# What makes a minibinder better against a DUF4232 protein?

What is the target? It is a DUF4232 domain-containing protein from Streptomycetaceae, and the sequence shown may be one domain of it. DUF marks a domain of unknown function.

Target sequence: MTSISRRALVLASAALFAATGATVGATGAQAADGAQGAKASPPVPNCQVSDLHLSIGRVTAGAGSVFVPIQFQNVNPHNCVMRGYPVVVLLDQGKRPITFPARRSFNRPVTTVTVRTGHKAFATIRTNNQGFGPRCRPPSSFIRVFPPGAGGNSALITYRLRVCGMFRVSPVSLTAP

Where does the binder sit? The site mixes strand residues (Val87, Val89, Arg144, Phe146) with loops. One loop offers a greasy ridge, Pro97 to Pro101 with Phe100 at its center. Around it lies a crowd of arginines, among them Arg96, Arg103, Arg104, Arg135, Arg137 and Arg168.

What is the starting design? It is a 63-residue minibinder with three helices. Helix 2 and helix 3 cover the greasy ridge, while an aspartate-rich loop between them faces the arginines.

Starting binder: GDDDDDDDDEVKKIIKLIKKYIPNPEDQEYLLELLKDFIKDDDDDDFDIDGFEIFLKYLKKNN

This is the structural model for those sequences.
Amino acid sequence: MTSISRRALVLASAALFAATGATVGATGAQAADGAQGAKASPPVPNCQVSDLHLSIGRVTAGAGSVFVPIQFQNVNPHNCVMRGYPVVVLLDQGKRPITFPARRSFNRPVTTVTVRTGHKAFATIRTNNQGFGPRCRPPSSFIRVFPPGAGGNSALITYRLRVCGMFRVSPVSLTAP
Amino acid sequence: GDDDDDDDDEVKKIIKLIKKYIPNPEDQEYLLELLKDFIKDDDDDDFDIDGFEIFLKYLKKNN
């Protein structure tokens, strides 16, 4: 069991040229549990970006961390579902990325949530307080959020956030942080 | 043995994805600099390779 070290960065020499396109038409799921007679109902669709209004909720701090909730409010007249982690990236004023996507936090279970019209789901960003992490990146001008299951579409939140050290995000849940 | 072998496979996957979606060498180099900072975060949380690909597809479409 070896630790990850700064020396691993030397192996990332970028003298590679490879471009291949691959299309994947994946149809093959044959799970047909919908044959349970009169109990079948239409599946609730995944929440799409157009169904949602994204915002930042109440920011808290504790034990060397800052917790920044992303709120996913369903503004669609119909229920939709979410499951898993959003992809979250910080951007500068020119909309260039300042971070890779946040790492996934395993501090809560991954569940499927039904977001009713007008209600919210939440996913919380965690980073170190300034001075508690190894270093801080420049503050963002925007947070770009890709909701889970939304086909790779994203929303942009205007928000100034300074990430120091860790940059993690929780799975979506209906429980407000 | 040498303690830096475990990072090679994940880093190689990340670099391969960058080159797949981002043809411009200056943009590749910018992302590789971000990768150096990202690797310094040595916690137990999983890297989201599928989420990273979603992000790279977004960058390709919006370049």
């Amino acid at each position: 069991m070896t630790s990850i070290s700064r020396r691993a960065l030397v192996l990332a020499s970028a003298a590679l040229f490879a471009a291949t396109g691959a299309t994947v038409g994946a149809t093959g799921a044959q799970a047909a549990d919908g044959a349970q007679g009169a109990k079948a109902s239409p599946p609730v669709p995944n929440c799409q970006v157009s169904d949602l209004h994204l915002s930042i909720g109440r920011v808290t701090a504790g034990a060397g961390s800052v917790f920044v909730p992303i709120q996913f409010q369903n503004v669609n007249p119909h229920n939709c579902v979410m499951r898993g982690y959003p992809v979250v990236v910080l951007l500068d004023q020119g909309k260039r990325p300042i971070t890779f996507p946040a790492r996934r936090s395993f501090n809560r279970p991954v569940t499927t949530v039904t977001v009713r019209t007008g209600h919210k789901a939440f996913a919380t960003i965690r980073t170190n307080n300034q001075g508690f992490g190894p270093r801080c990146r420049p503050p963002s001008s925007f947070i770009r959020v890709f909701p889970p299951g939304a086909g790779g579409n994203s929303a942009l939140i205007t928000y100034r956030l300074r990430v120091c050290g860790m940059f993690r995000v929780s799975p979506v849940s209906l429980t407000a942080p | 043995g040498d303690d830096d072998d475990d990072d090679d496979d994940e880093v190689k996957k990340i670099i391969k994805l960058i080159k797949k979606y981002i043809p411009n060498p200056e943009d590749q180099e910018y992302l590789l600099e971000l990768l150096k900072d990202f690797i310094k975060d040595d916690d137990d949380d999983d890297f989201d390779i599928d989420g990273f690909e979603i992000f790279l597809k977004y960058l390709k479409k919006n370049n």

How are changes judged? Structures and binding outcomes alike are computed, by a model that scores predicted interfaces; nothing here is measured. Each round is compared with the reference, the best design so far.

## Round 1: I39Y

The binder's Ile39, on helix 2, only grazes the target's Ile4. Would the mutation I39Y be considered an affinity-maturing change?

Prediction: No, affinity stays flat, and the reference stands. The new Tyr39 finds no lasting partner on the target. A larger aromatic ring probably adds little where there is no surface for it to cover.

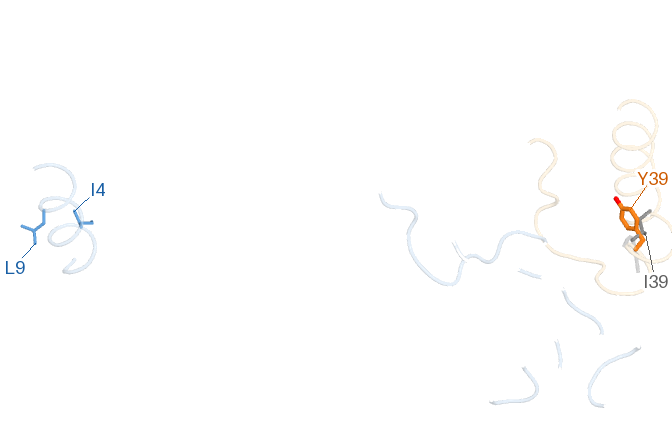
I39Y in close-up, with the old side chain in gray, the new one in orange and the target's Ile4 and Leu9 in blue. In every panel, a dashed line is a polar contact in that particular model; a bond that most other predictions lack is treated as absent in the text.

## Round 2: L31F

Leu31, on the binder's helix 2, makes marginal contact with the target's Pro97 and Phe100. Is L31F a gain-of-affinity substitution?

Prediction: No, affinity is unchanged, so the reference is kept. Phe31 now rests against Pro97, but the binder's Tyr30 loses its own contact with that proline. One hydrophobic contact seems to replace another.

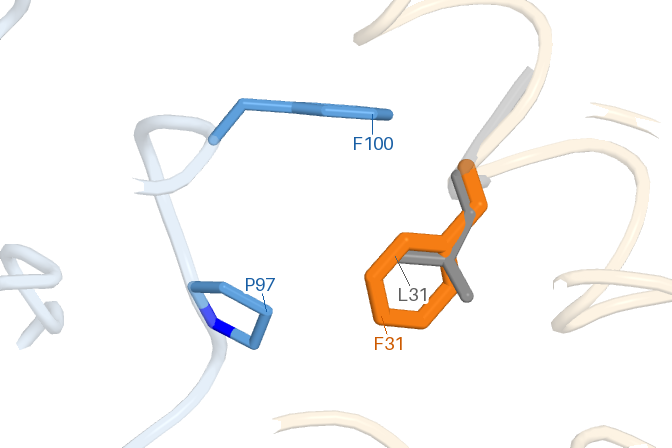
L31F in close-up, with the target's Pro97 and Phe100.

## Round 3: L34E

The binder's Leu34, on helix 2, nestles against the target's Pro97, Ile98 and Phe100. Does L34E reduce binding to the target?

Prediction: Yes, it reduces it, and the reference stays. Glu34 keeps Phe100 and gains a salt bridge with the target's Arg137, but loses Pro97 and Ile98. The pose shifts, and the binder's Tyr30 and Phe55 lose their packing against Arg96 and Phe146. A charged side chain is likely a poor substitute for leucine on such a greasy patch.

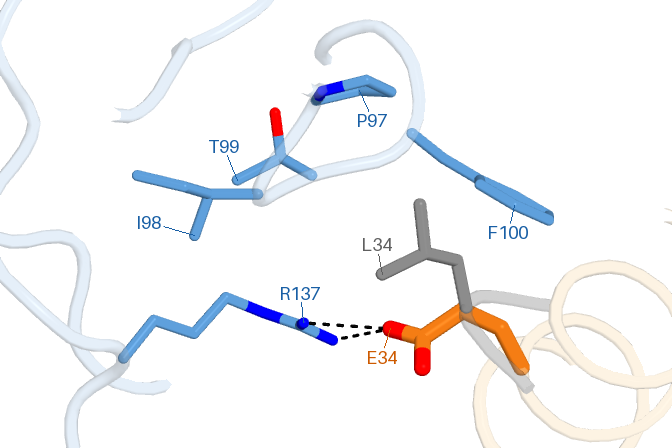
L34E in close-up, with the target's Pro97, Ile98, Thr99, Phe100 and Arg137.

## Round 4: Y30M

Tyr30, on the binder's helix 2, lies against the target's Arg96 and Pro97, and its side chain hydrogen-bonds to the backbone of Pro97. Would the Y30M variant be preferred over the reference for engaging the target?

Prediction: No; neither binds better, and the reference remains. Met30 still covers Pro97 but gives up Arg96 and the hydrogen bond. In a shifted pose, the binder's Leu34 reaches Thr99 while Phe55 leaves Phe146. Methionine's hydrophobic bulk may offset part of what the tyrosine supplied.

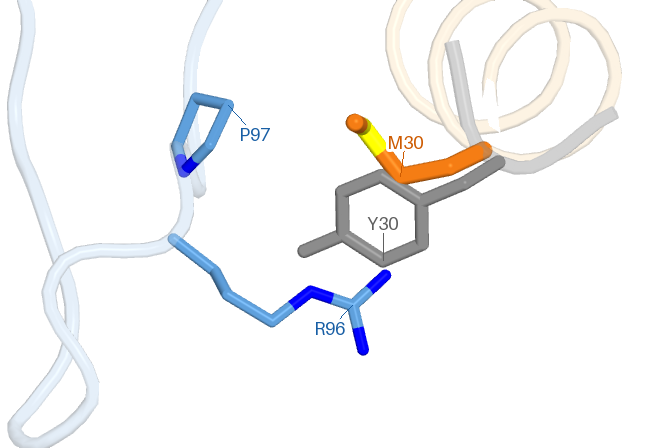
Y30M in close-up, with the target's Arg96 and Pro97.

## Round 5: L31T

Back at the binder's Leu31, with its light contacts to the target's Pro97 and Phe100, the mutation is now to threonine. Is L31T a help, a hindrance, or neither for binding the target?

Prediction: A hindrance, so the reference is unchanged. Thr31 keeps only a faint touch on Phe100. The pose shifts; the binder's Leu59 gains Pro97 as Tyr30 loses it. Threonine is smaller and more polar than leucine, which probably suits this greasy surface less well.

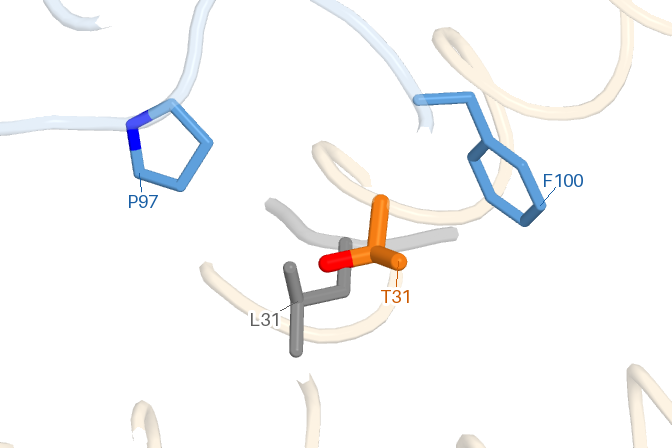
L31T in close-up, with the target's Pro97 and Phe100.

## Round 6: D46Y

Asp46, in the binder's loop, pairs with the target's Arg104 through a salt bridge and a backbone-to-backbone hydrogen bond, and also lies against Phe106. Can the D46Y variant out-bind the reference?

Prediction: No, it ties, and the reference holds its place. Tyr46 stays against Phe106 but loses both links to Arg104. The pose shifts, and the binder's Asp48 forms a salt bridge with Arg104 instead. That replacement charge pairing may explain why little changes.

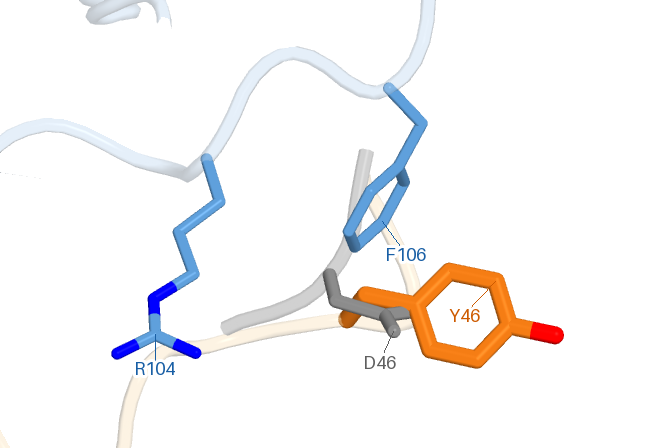
D46Y in close-up, with the target's Arg104 and Phe106.

## Round 7: I14L and L35W

Two mutations arrive together. The binder's Ile14 on helix 1 and Leu35 on helix 2 both lean on the target's Phe100. Would I14L with L35W be considered an affinity-maturing change?

Prediction: No, affinity stays flat, and the pair is not carried forward. Leu14 and Trp35 both keep Phe100. Elsewhere, the binder's Leu34 loses Phe100 and Asp46 loses its backbone hydrogen bond with Arg104. Each mutation swaps one hydrophobic side chain for another, which may be why the balance holds.

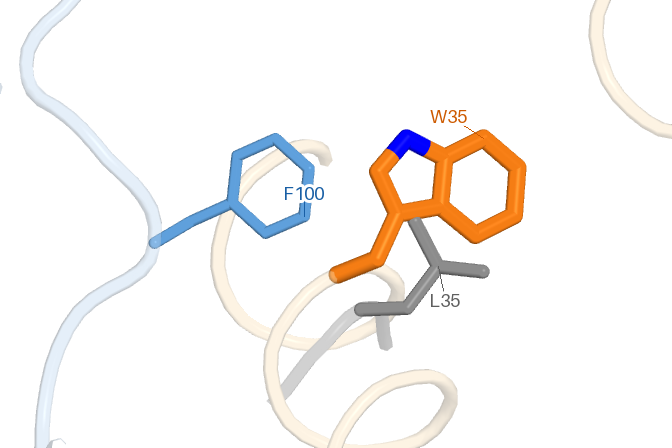
L35W in close-up, with the target's Phe100.

## Round 8: D37E

Asp37, on the binder's helix 2, touches the target's Arg135 and forms a salt bridge with it. Is D37E a gain-of-affinity substitution?

Prediction: No, affinity is unchanged, and the reference stays. Glu37 preserves the salt bridge but not the closer packing, while the binder's Asp48 gains a salt bridge with Arg104. The negative charge is the same in both residues, a likely reason for the similar result.

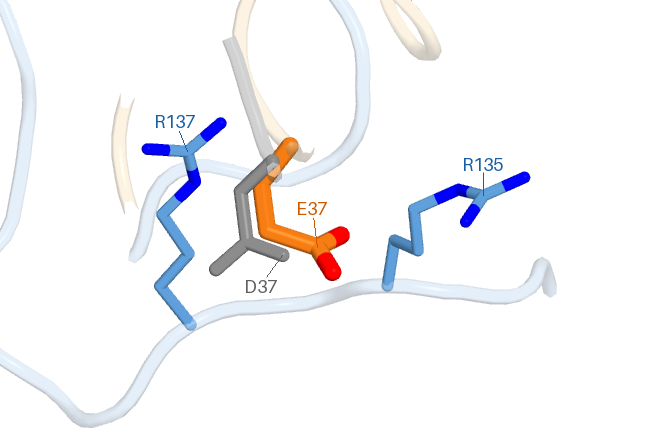
D37E in close-up, with the target's Arg135 and Arg137.

## Round 9: D8V

The binder's Asp8, on helix 1, has no lasting contact with the target. Does D8V reduce binding?

Prediction: No, binding holds, though it doesn't improve either, so the reference is kept. Val8 makes no lasting contact of its own. With nothing gained or lost at the interface, a neutral result is unsurprising.

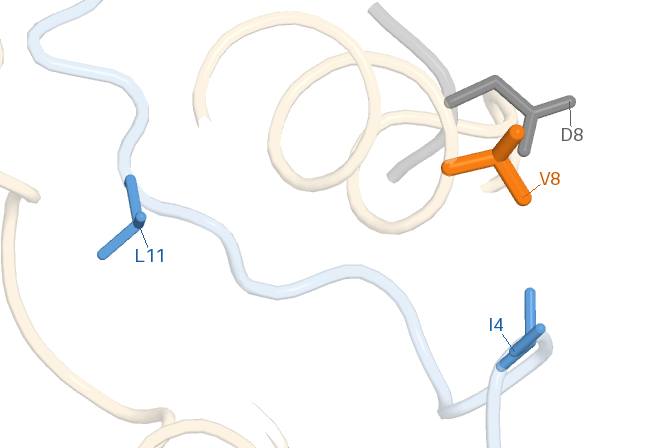
D8V in close-up, with the target's Ile4 and Leu11.

## Round 10: D3T

Asp3 lies in the loose start of the binder, away from any steady partner on the target. Would the D3T variant be preferred over the reference for engaging the target?

Prediction: No; neither binds better, and the reference continues. Thr3 is equally idle. Losing a negative charge here appears to matter little, probably because no target residue is near enough to feel it strongly.

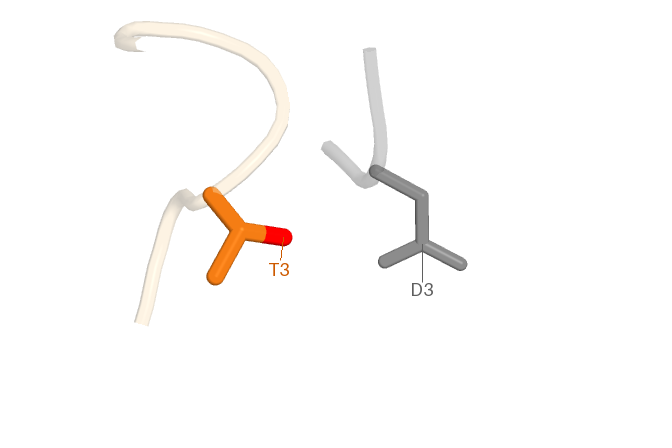
D3T in close-up, with the old binder laid onto the new pose and no target residue close enough to be drawn.

## Round 11: L35W and D45E

L35W returns, now with D45E. The binder's Leu35 rests on the target's Phe100; Asp45, in the loop, has a backbone hydrogen bond to Arg103 and a salt bridge with Arg168. Are the two together a help, a hindrance, or neither for binding the target?

Prediction: Neither, really, and the reference stands. Trp35 keeps Phe100. Glu45 keeps the backbone hydrogen bond but loses Arg168, even though its charge is unchanged. The binder's Leu34 also loses Phe100, and Asp46 its backbone link to Arg104. These losses alone would suggest a decline, so the contacts don't fully explain the tie.

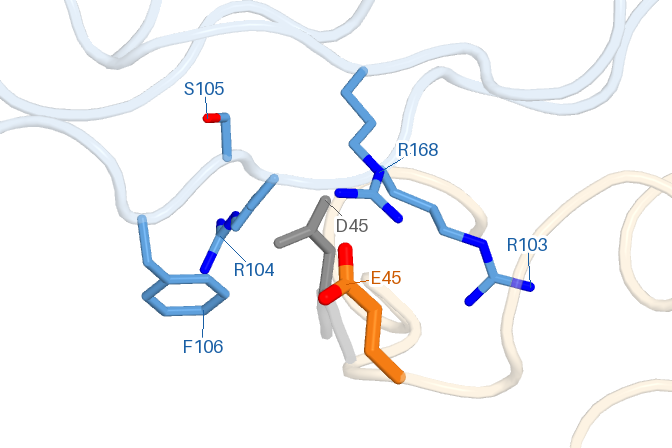
D45E in close-up, with the target's Arg103, Arg104, Ser105, Phe106 and Arg168.

## Round 12: D7Y and G51L

The binder's Asp7, on helix 1, sits against the target's Ile4, and Gly51, at helix 3, just brushes Val87. Can the variant with D7Y and G51L out-bind the reference?

Prediction: No, it falls far short, and the reference is retained. Tyr7 loses Ile4. Leu51 gains Val87 and Arg104, the binder's Ile54 also reaches Val87, and Asp48 forms a salt bridge with Arg104. Against that, Asp46 loses its backbone hydrogen bond with Arg104 and Phe55 loses Phe146. Leucine's added bulk might disturb the neighbors, but the two mutations can't be told apart.

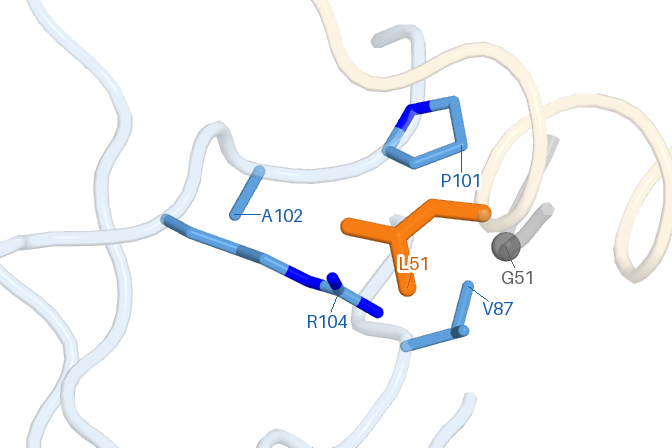
G51L in close-up, with the target's Val87, Pro101, Ala102 and Arg104.

## Round 13: D44L

Asp44, in the binder's loop, has no steady contact with the target. Would D44L be considered an affinity-maturing change?

Prediction: No, affinity stays flat, and the reference is unchanged. The pose shifts, yet Leu44 only skims the target's Arg103. An uncharged side chain has no salt bridge to offer an arginine, which may be why the new contact brings no benefit.

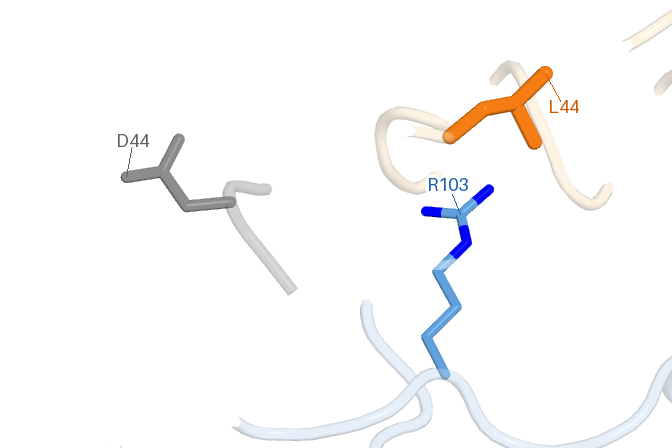
D44L in close-up, with the old binder laid onto the new pose and the target's Arg103.

## Round 14: L31I and L34T

Two helix 2 residues change at once. The binder's Leu31 lightly touches the target's Pro97 and Phe100, while Leu34 covers Pro97, Ile98 and Phe100. Is L31I with L34T a gain-of-affinity substitution?

Prediction: No, it reduces affinity by a large margin, and the reference stays. Ile31 settles on Phe100, but Thr34 keeps only slight contact with Pro97, Ile98 and Arg137. The pose shifts, the binder's Phe47 gains Arg103, and Asp46 loses its backbone hydrogen bond with Arg104. Loss of greasy surface at position 34 is a plausible cause, though the pair isn't separated.

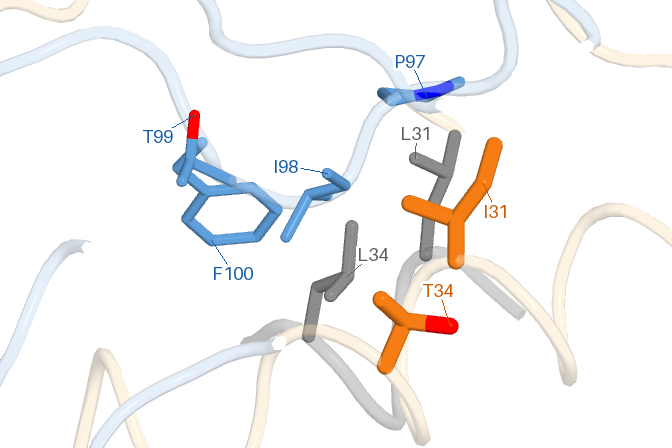
L34T and L31I in close-up, with the target's Pro97, Ile98, Thr99 and Phe100.

## Round 15: F38E and D46G

The binder's Phe38, on helix 2, lies against the target's Phe100 and Arg103. Asp46, in the loop, has its salt bridge and backbone hydrogen bond with Arg104, plus contact with Phe106. Does F38E with D46G reduce binding to the target?

Prediction: No, it increases it, and this double mutant becomes the new reference. Glu38 stays against Phe100, hydrogen-bonds to its backbone and forms a salt bridge with Arg137. Gly46 keeps only the backbone link to Arg104. The pose shifts, bringing the binder's Leu34 to Thr99 and Phe47 to Arg103. A negative charge among arginines is a likely benefit, but the gain belongs to the pair.

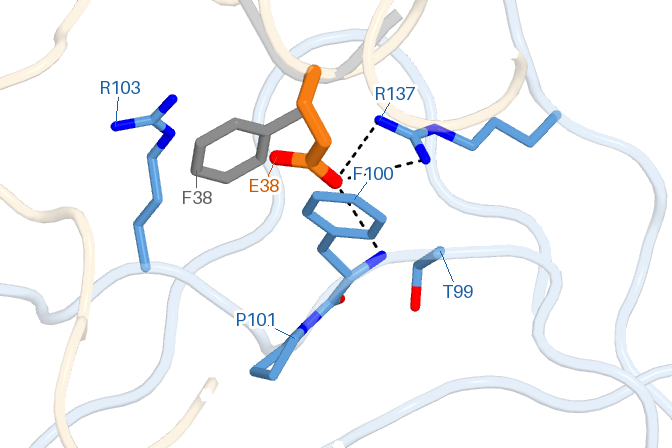
F38E in close-up, with the target's Thr99, Phe100, Pro101, Arg103 and Arg137.

## Round 16: D43P

In the new reference, the binder's Asp43, in the loop, has a backbone hydrogen bond to the target's Arg103 and a salt bridge with Arg168. Would the D43P variant be preferred over this reference for engaging the target?

Prediction: Yes, it binds better, and it takes over as the reference. Pro43 itself only skims Arg103. The binder's Glu38, however, gains a salt bridge and a backbone hydrogen bond with Arg103. Asp37 exchanges its salt bridge with Arg135 for packing, Tyr30 loses Pro97 and Leu34 loses Ile98. The new charge pairing at Glu38 may outweigh what Asp43 gave up.

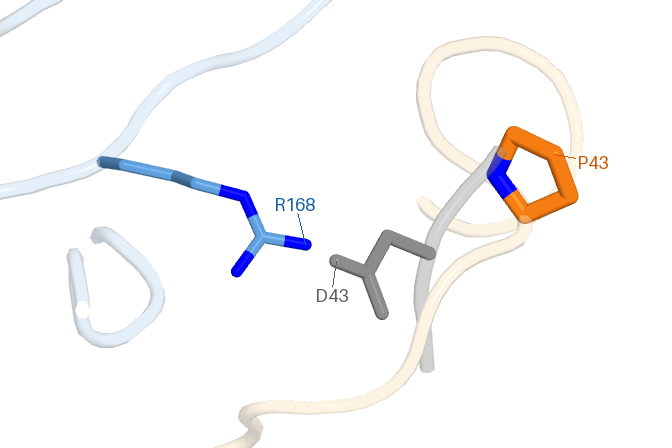
D43P in close-up, with the target's Arg168.

## The final design

Which design is best overall? It is the one carrying F38E, D46G and D43P, predicted to bind far better than the starting design.

Final binder: GDDDDDDDDEVKKIIKLIKKYIPNPEDQEYLLELLKDEIKDDPDDGFDIDGFEIFLKYLKKNN

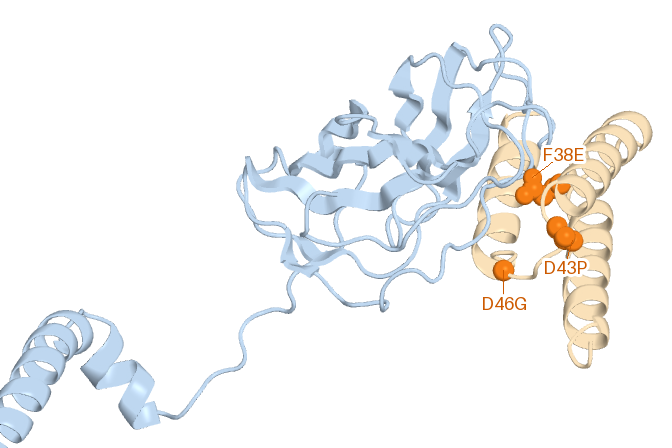
The whole final complex, with the target in pale blue, the binder in pale orange and the side chains that differ from the start as orange spheres.

## What does this target want from a binder?

The predictions favor a greasy core ringed by negative charge. On helix 2, position 34 wants a hydrophobic side chain such as leucine: glutamate weakens predicted binding, and threonine appears in a pair that fares far worse. Position 31 tolerates phenylalanine but not threonine. Positions 14 and 35 face Phe100 and accept other hydrophobic residues in the combinations tried. Helix 3 adds Phe52, Phe55 and Tyr58, none of them mutated here, so their importance is only suggested by their contacts.

For the arginines, acids look most useful where they can pair. Glu38 reaches Arg103 and Arg137 in the final model, and Asp41 and Asp42 also form salt bridges. Position 37 accepts either acid. Not every acid is essential, though: position 46 tolerates tyrosine, and glycine there is part of an improved pair, while proline at 43 is predicted to help once F38E and D46G are in place.

What is best avoided? Polar or charged replacements at position 34, threonine at 31, and the D7Y and G51L pair, whose separate effects remain unknown. Mutations at positions without steady contacts, such as 3 and 8, are expected to change little.